# Cmr5 minibinder: reading the interface edit by edit

The binder covers a mostly helical face of Cmr5, the CRISPR type III-B/RAMP module-associated protein from a Thermoprotei archaeon. This face mixes exposed aromatic rings with basic and acidic side chains, so a binder has both greasy and charged partners to satisfy. The binder is a 70-residue minibinder. Structures and outcomes here all come from computation, scored at the predicted interface, and none is measured.

Target sequence: MMERVEEIALELVEEVCKVCKGSREGEDVLKAFRARARNMATQLYFSGTALVVSICAARSSVEAVEKGLKARAISELAHICNQRELTGEKAAYAIYGAAILYALRALGTISSQSFADAVRELMDNRLADIVAWQFATWLKRFSEAYIHEG

Starting binder: MNKDDDNMSFAEKKAYYIEQLEYLLEHGSTKRGFAISTPEEIAKAEEFLDYLKAAPDSEDVDIARFIDDF

Co-folded model of the target and the binder:
């Protein structure tokens, strides 16, 4: 169970690096994603998962974040790097929010199929907050190890 | 409900996290139920609060520091 949380987080960072690397635009997304992974773990700790995924959607799009509820594989989330409508910080928010929802779904913590229902499911969900914070902590650690500023 | 709707100013961000840390230290837990109880956890929260209070309003505080040692 704990290895599955860590494994999802590692695979997410590996795929984001793989897909985003190799262009200036993709490198900008990687740097922004690292910043989100560092900062939003703290936000999640104090304010909870529902707020964090809502901020991600507000700063990107509901449609992009909602991919976390529907994606069959982590690679689908990494390909947000290649979307014309989402660049830089917007893409990073989208990938981060989608990653949280994907991990919670993959671990059986939530079952909602739409963003609105997921937010409702998360609002008073102590278990989801615990699992999401564990995942966010590993995302921060792996992002810092694999993504360099500069 | 969304405290980050408008990308808070540096001063607003600092004030928000000061409030969150004061709540945590007063109650022993966040509103989401993440508790602190050990002397080490308390000292860490107090050190982070001191960092926030000392930061000038012109500074973008580094909130990632809070969980670096968790």
């Amino acid at each position: 169970m704990m290895e599955r949380v860590e494994e999802i987080a590692l695979e997410l960072v590996e795929e984001v690096c793989k897909v985003c690397k190799g262009s200036r635009e993709g490198e900008d997304v990687l740097k922004a994603f690292r910043a989100r992974a560092r900062n939003m773990a703290t936000q999640l700790y104090f304010s909870g998962t529902a707020l964090v995924v809502s901020i991600c959607a507000a700063r990107s799009s509901v449609e992009a974040v909602e991919k976390g509820l529907k994606a069959r594989a982590i690679s689908e989330l990494a390909h947000i790097c290649n979307q014309r409508e989402l660049t830089g910080e917007k893409a990073a928010y989208a990938i981060y929010g989608a990653a949280i929802l994907y991990a919670l779904r993959a671990l059986g913590t939530i079952s909602s199929q739409s963003f609105a229902d997921a937010v409702r499911e998360l609002m008073d969900n102590r278990l989801a907050d615990i699992v999401a914070w564990q995942f966010a902590t590993w995302l921060k650690r792996f992002s810092e190890a694999y993504i360099h500023e500069g | 409900m969304n405290k980050d709707d408008d990308n808070m100013s540096f001063a607003e961000k600092k004030a928000y996290y000061i409030e969150q840390l004061e709540y945590l230290l007063e109650h022993g837990s966040t509103k989401r139920g993440f508790a602190i109880s050990t002397p080490e956890e308390i000292a860490k929260a107090e050190e982070f609060l001191d960092y926030l209070k000392a930061a000038p309003d012109s500074e973008d505080v580094d909130i990632a520091r809070f969980i670096d040692d968790f």

In the starting model, binder helix 1 lays Tyr17, Gln20, Leu21 and Leu24 against target Phe46. The loop after it brings Arg32 to target Asp129 as a salt bridge, and Phe34 to target Tyr45 and Trp133. Helix 3 adds Ile63 and Phe66 over target Thr42, while Asp62 and Asp68 form salt bridges with target Arg38 and Lys140. This is the first working design.

## 1. Positions 34, 35, 63 and 70

The edits are p.Phe34Tyr, p.Ala35Arg, p.Ile63Val and p.Phe70Met. Phe34 packs on target Tyr45, Asp129, Ile130 and Trp133; Ala35 only grazes Tyr45; Ile63 covers Asn39 and Thr42; Phe70 sits on Trp133.

If these edits are made, the binder is predicted to bind the target worse, so the working design stands. Tyr34 keeps its packing and its side chain hydrogen-bonds to the backbone of target Asp129 and Ile130. However, Val63 loses Asn39, Met70 loses Trp133, and Arg35 comes near target Arg126, where like charges probably repel.

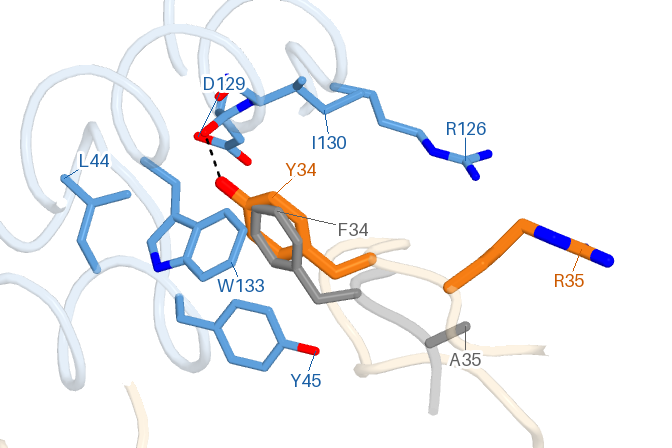
Close-up of p.Phe34Tyr and p.Ala35Arg near target Tyr45, Arg126, Asp129, Ile130 and Trp133, with the old side chains gray, the new ones orange and the target's residues blue. Each close-up shows one of several predicted models, with close polar atoms joined by dashes; only those that persist from model to model count as bonds in the text.

## 2. Position 20

The single edit is p.Gln20Trp, in the middle of helix 1. Gln20 lies against target Phe46.

In silico, p.Gln20Trp should lower affinity for the target, and by a wide margin. The working design is unchanged. The model finds no placement it can trust, so there are no new contacts to read. A likely reason is size: tryptophan is much bulkier than glutamine.

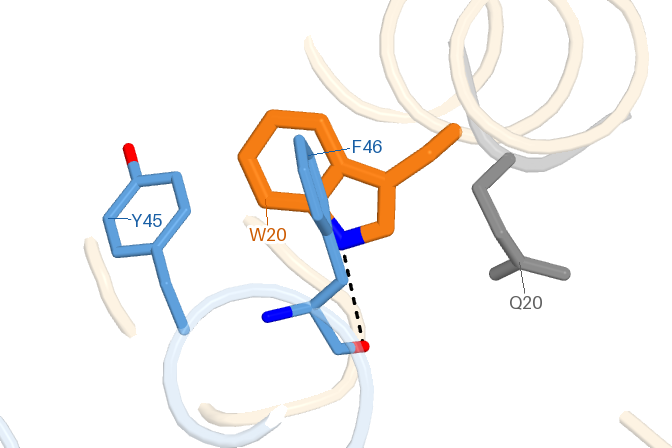
Close-up of p.Gln20Trp with target Tyr45 and Phe46.

## 3. Positions 4, 16, 63 and 66

The edits are p.Asp4Glu, p.Tyr16Phe, p.Ile63Leu and p.Phe66His. Asp4 touches target Ile55, Tyr16 hydrogen-bonds to Ser47, Ile63 packs on Asn39 and Thr42, and Phe66 fills the space between Thr42, Tyr45 and Phe46.

Predicted binding to the target is what is examined for this mutant, and the result is a large loss relative to the working design, which is kept. The binding pose is not reliable enough to show replacement contacts. Phenylalanine at 16 cannot make tyrosine's side-chain hydrogen bond, which may contribute, but the four edits cannot be separated.

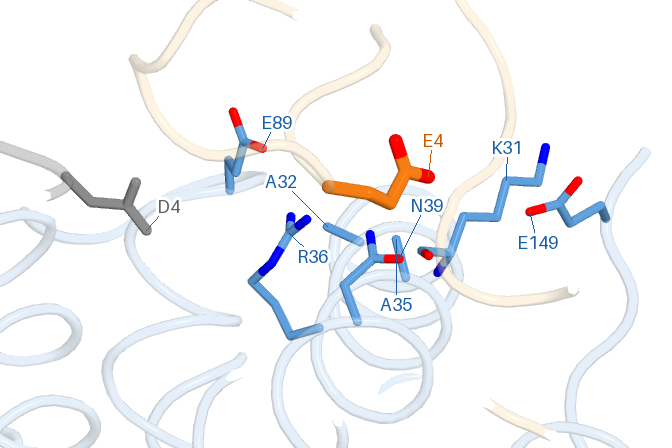
Close-up of p.Asp4Glu, laid onto the earlier design's pose, with target residues including Ala35, Asn39 and Glu89.

## 4. Positions 64, 66, 68 and 70

The edits are p.Ala64Val, p.Phe66Leu, p.Asp68Glu and p.Phe70Tyr. Ala64 rests on target Arg38 and Phe66 on Thr42, Tyr45 and Phe46. Asp68 pairs with Lys140 despite nearby Glu144, and Phe70 covers Trp133.

This combination in the binder is expected to lower affinity for the target severely, and the working design carries on. No dependable interface emerges. Leucine at 66 stays greasy but gives up the aromatic ring, a plausible cost beside target Tyr45 and Phe46.

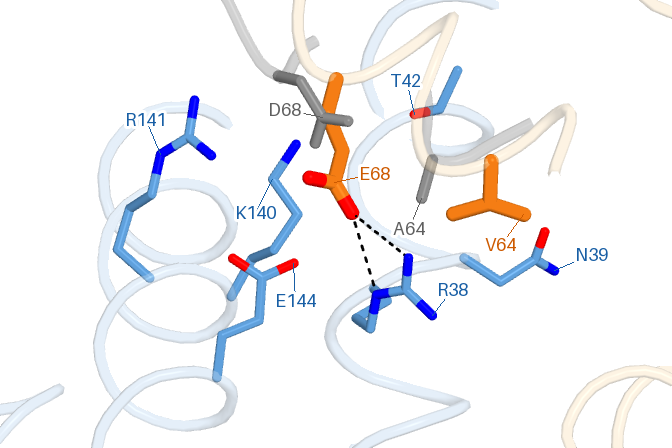
Close-up of p.Asp68Glu and p.Ala64Val with target Arg38, Asn39, Thr42, Lys140, Arg141 and Glu144.

## 5. Positions 1, 17, 24 and 68

The edits are p.Met1Ile, p.Tyr17Arg, p.Leu24Glu and p.Asp68Asn. Met1 has no lasting contact with the target. Tyr17 and Leu24 both pack on target Phe46, and Asp68 holds its salt bridge with Lys140.

If these edits are made, the binder is predicted to bind the target far worse. The working design remains. Its contacts have no trustworthy counterparts in the mutant. The probable trouble is charge: Arg17 and Glu24 would replace greasy surface facing Phe46, and Asn68 cannot form a salt bridge.

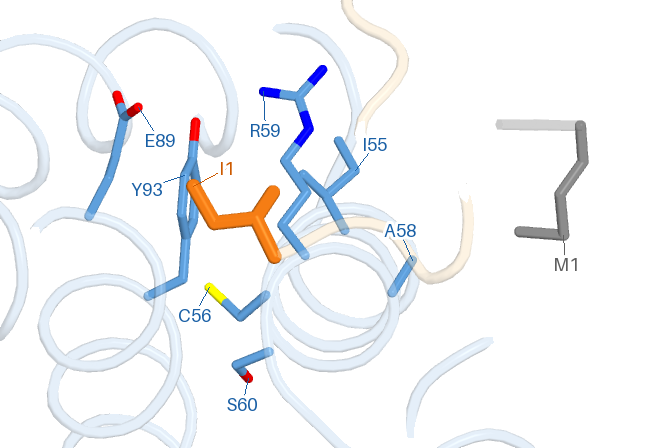
Close-up of p.Met1Ile, laid onto the earlier design's pose, with target residues including Ile55, Arg59 and Tyr93.

## 6. Positions 7, 24, 62 and 64

The edits are p.Asn7Leu, p.Leu24Ile, p.Asp62Leu and p.Ala64Arg. Asn7 lightly brushes target Arg59, Leu24 packs on Phe46, Asp62 forms a salt bridge with Arg38, and Ala64 lies on that same arginine.

In silico, this set should lower affinity for the target by a large amount, leaving the working design in place. The mutant's docking is too uncertain to interpret. Leu62 removes a negative charge opposite target Arg38 while Arg64 adds a positive one, which probably hurts.

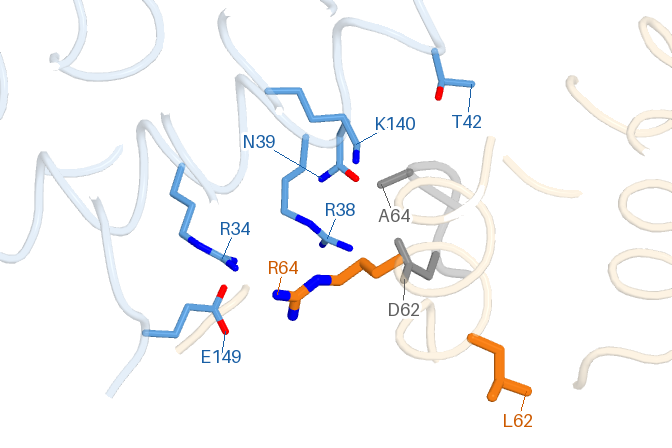
Close-up of p.Ala64Arg and p.Asp62Leu, laid onto the earlier design's pose, with target Arg38, Asn39, Thr42 and Lys140 among the residues drawn.

## 7. Positions 35, 64, 66 and 70

The edits are p.Ala35Arg, p.Ala64Asp, p.Phe66Ile and p.Phe70Gln. Ala35 hardly meets target Tyr45, Ala64 packs on Arg38, Phe66 sits among Thr42, Tyr45 and Phe46, and Phe70 covers Trp133.

Predicted binding is again what is examined, and the result is a heavy loss relative to the working design, which is retained. The new side chains have no reliably modelled partners. Two aromatic rings disappear at once, a reasonable suspect on this ring-rich surface, though not an isolated one.

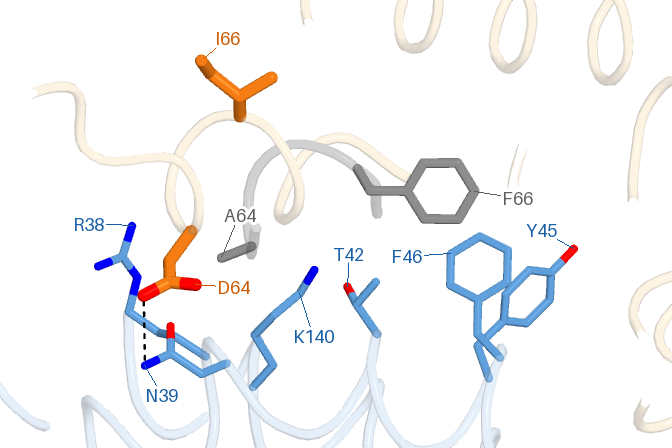
Close-up of p.Ala64Asp and p.Phe66Ile with target Arg38, Asn39, Thr42, Tyr45, Phe46 and Lys140.

## 8. Positions 2, 3, 63 and 66

The edits are p.Asn2Thr, p.Lys3Arg, p.Ile63Gln and p.Phe66Arg. Asn2 makes slight contact with target Ala58 and Lys3 has no steady partner. Ile63 packs on Asn39 and Thr42, and Phe66 on Thr42, Tyr45 and Phe46.

The four edits in the binder are expected to lower affinity for the target drastically, so the working design does not change. The computed complex is unconvincing. Gln63 and Arg66 put polarity and charge where two greasy side chains had been, the likeliest weakness.

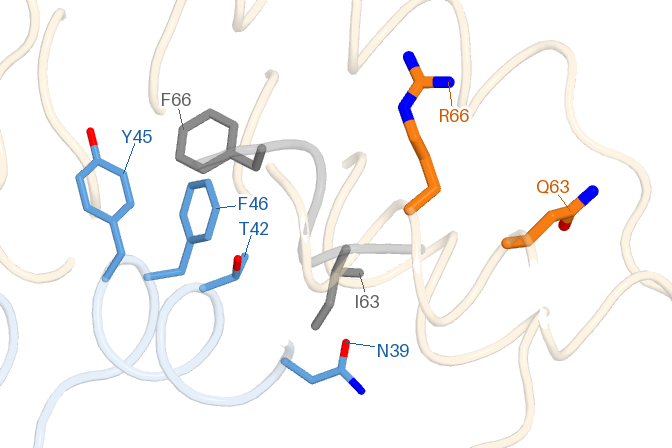
Close-up of p.Ile63Gln and p.Phe66Arg, laid onto the earlier design's pose, with target Asn39, Thr42, Tyr45 and Phe46.

## 9. Position 7

The single edit is p.Asn7Met, in the N-terminal loop. Asn7 only skims target Arg59.

If p.Asn7Met is made, the binder is predicted to bind the target about equally well. The edit is not carried forward. Met7 makes the same faint contact with Arg59, so this position probably has little influence on binding.

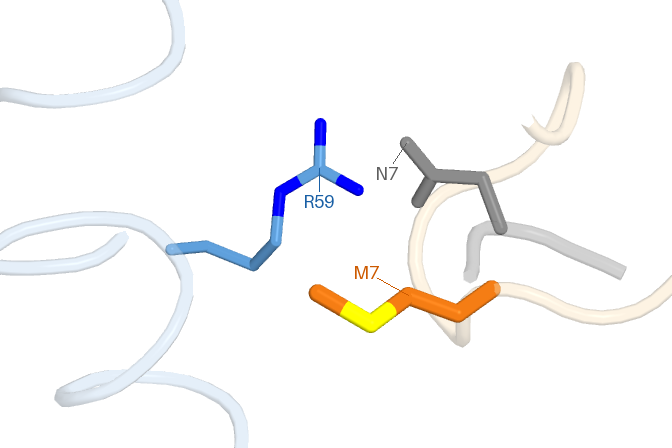
Close-up of p.Asn7Met with target Arg59.

## 10. Positions 4, 7, 17 and 32

The edits are p.Asp4Ala, p.Asn7Ser, p.Tyr17Lys and p.Arg32Leu. Asp4 touches target Ile55, Asn7 brushes Arg59, and Tyr17 packs on Phe46. Arg32 lies on Ser47 and Gly48, its side chain hydrogen-bonding to the backbone of Met123 and forming a salt bridge with Asp129.

In silico, the combination should lower affinity for the target greatly, and the working design persists. No confident set of contacts replaces the old one. Leucine cannot pair with target Asp129, so losing the charge at 32 is a likely contributor.

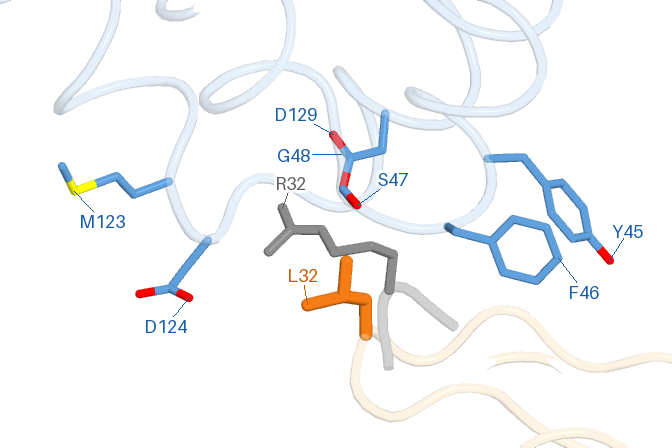
Close-up of p.Arg32Leu, laid onto the earlier design's pose, with target Ser47, Gly48, Met123 and Asp129 among the residues drawn.

## 11. Position 33

The single edit is p.Gly33Gln, in the loop after helix 1. Gly33 offers a backbone hydrogen bond to target Arg126.

Predicted binding to the target is what is examined for the p.Gly33Gln mutant, and the result is near parity with the working design, which is kept. Gln33 packs on Arg126 but no longer makes the backbone hydrogen bond, while binder Phe70 gains one to target Arg141. These changes may roughly cancel.

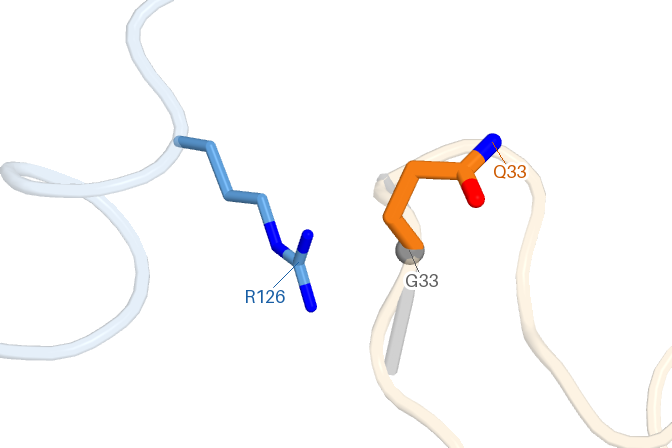
Close-up of p.Gly33Gln with target Arg126.

## 12. Positions 32, 64, 65 and 68

The edits are p.Arg32Gly, p.Ala64Asp, p.Arg65Phe and p.Asp68Glu. Arg32 holds target Asp129 and the Met123 backbone, Ala64 packs on Arg38, Arg65 has no settled contact, and Asp68 pairs with Lys140.

This set in the binder is expected to lower affinity for the target markedly; the working design holds. The mutant's pose cannot be relied on. Glycine has no side chain to replace arginine's charge, one probable cause among four edits.

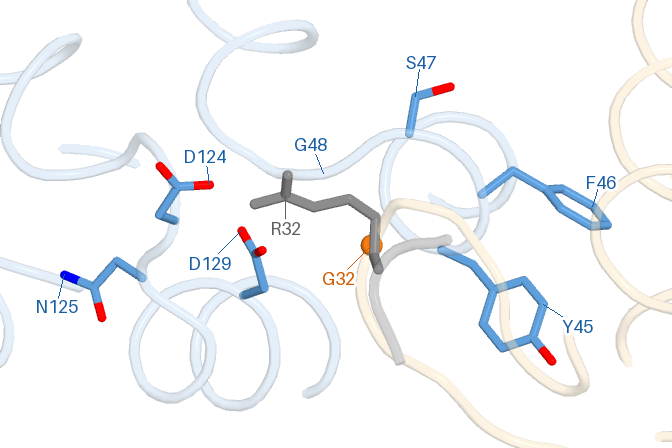
Close-up of p.Arg32Gly with target residues including Ser47, Gly48, Asp124 and Asp129.

## 13. Position 67

The single edit is p.Ile67Ala, on helix 3. Ile67 packs on target Ala41 and Lys140.

If p.Ile67Ala is made, the binder is predicted to bind the target better, and the mutant becomes the working design. Ala67 keeps Lys140 but gives up Ala41. Elsewhere, binder Asp5 packs on Gln43 and Asp6 hydrogen-bonds to Tyr93, although Asp6 also nears the like-charged Glu89. The smaller side chain may allow a better fit, but the contacts do not prove it.

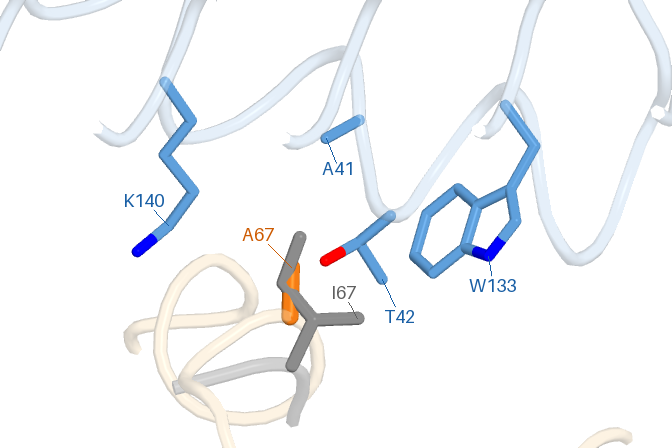
Close-up of p.Ile67Ala with target Ala41, Thr42, Trp133 and Lys140.

## 14. Positions 33, 34, 64 and 69

The edits are p.Gly33Asp, p.Phe34Met, p.Ala64Ser and p.Asp69Asn. Gly33 makes its backbone hydrogen bond to target Arg126, Phe34 packs on Tyr45, Asp129, Ile130 and Trp133, Ala64 rests on Arg38, and Asp69 touches nothing steadily.

In silico, the four together should raise affinity for the target, and they join p.Ile67Ala in the working design. Asp33 now also packs on Arg126, Met34 keeps every old partner and adds a backbone hydrogen bond to Tyr45, and Ser64 hydrogen-bonds to Arg38. Asn69 remains idle. An acidic side chain beside basic Arg126 is plausibly helpful, but credit belongs to the group.

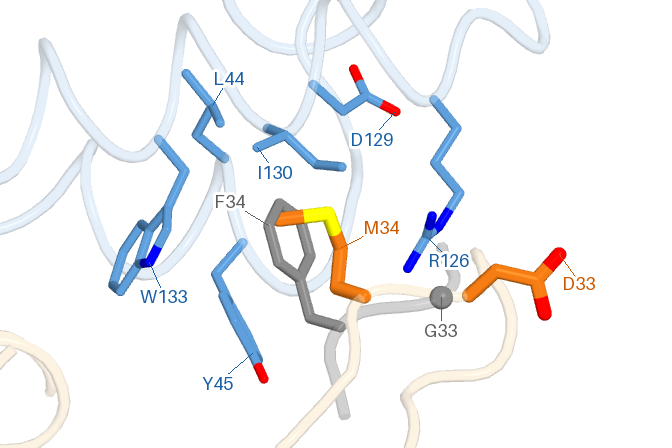
Close-up of p.Phe34Met and p.Gly33Asp with target Leu44, Tyr45, Arg126, Asp129, Ile130 and Trp133.

## 15. Positions 32, 62, 64 and 66

The edits are p.Arg32Leu, p.Asp62Ile, p.Ser64Asn and p.Phe66Gly. Arg32 and Asp62 form salt bridges with target Asp129 and Arg38, Ser64 hydrogen-bonds to Arg38, and Phe66 packs on Thr42, Tyr45, Phe46 and now Trp133.

Predicted binding is what is examined here, and the result is a large loss relative to the working design, which stays. The model offers no firm interface. Two salt bridges and an aromatic ring are given up together, which is probably too much to absorb.

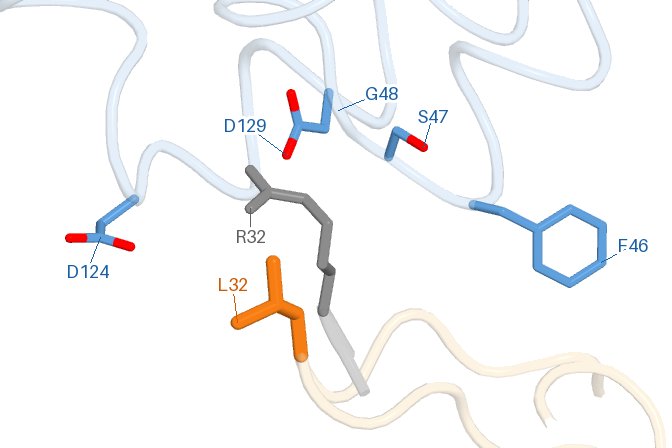
Close-up of p.Arg32Leu, laid onto the earlier design's pose, with target Phe46, Ser47, Gly48, Asp124 and Asp129.

## 16. Positions 20, 63, 66 and 68

The edits are p.Gln20Leu, p.Ile63Ser, p.Phe66Tyr and p.Asp68Glu. Gln20 packs on target Phe46, Ile63 on Asn39 and Thr42, Phe66 on Thr42, Tyr45, Phe46 and Trp133, and Asp68 pairs with Lys140.

The combination in the binder is expected to lower affinity for the target substantially, so the working design is retained. Leu20 and Glu68 keep their contacts, and Tyr66 gains a hydrogen bond to Tyr45 but loses Trp133. Ser63 keeps only its backbone hydrogen bond to Thr42, and Tyr17 no longer reaches Phe46. Lost greasy packing is the likely cost.

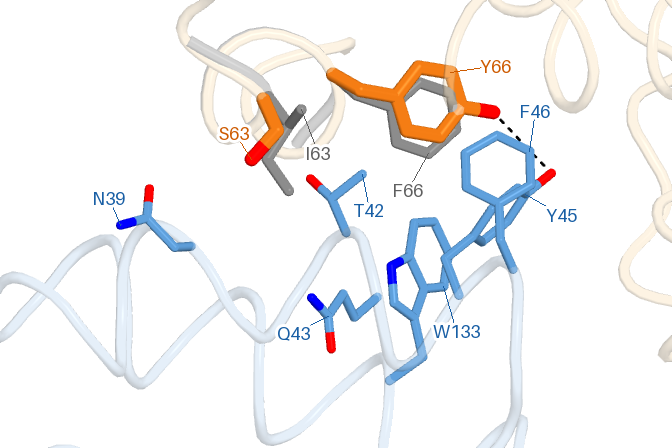
Close-up of p.Phe66Tyr and p.Ile63Ser with target Asn39, Thr42, Gln43, Tyr45, Phe46 and Trp133.

## The best design

The overall best carries p.Gly33Asp, p.Phe34Met, p.Ala64Ser, p.Ile67Ala and p.Asp69Asn, and is predicted to bind far better than the starting binder.

Final binder: MNKDDDNMSFAEKKAYYIEQLEYLLEHGSTKRDMAISTPEEIAKAEEFLDYLKAAPDSEDVDISRFADNF

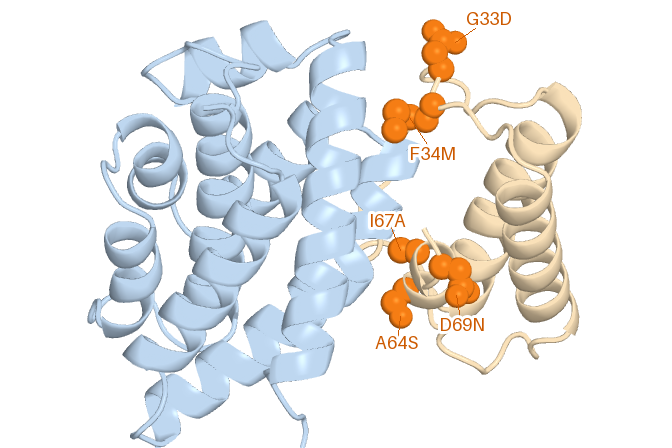
The whole final complex, with the target pale blue, the binder pale orange and the side chains that differ from the start shown as orange spheres.

## What this target wants from a binder

The predictions favor a greasy, aromatic-rich core ringed by matched charges. Phe66 is central to the model, meeting target Thr42, Tyr45, Phe46 and Trp133; every replacement tried there falls in a losing group, even tyrosine. Ile63 likewise favors a greasy side chain that covers Asn39 and Thr42. Tyr17 and Leu24 suit the area around Phe46, where charged replacements appear only in losing sets. At 20, tryptophan alone is predicted to be very costly.

Around that core, the predictions favor arginine at 32 facing target Asp129, and aspartate at 62 and 68 facing Arg38 and Lys140. Edits at these positions always come with others, so their individual costs remain uncertain. Arginine at 35, near target Arg126, is also best avoided.

Small side chains look useful on helix 3: alanine at 67 is favored on its own evidence, and serine at 64 as part of a winning group. Aspartate at 33 and methionine at 34 share that group's credit. Position 7 tolerates methionine, and position 33 tolerates glutamine, with little predicted change.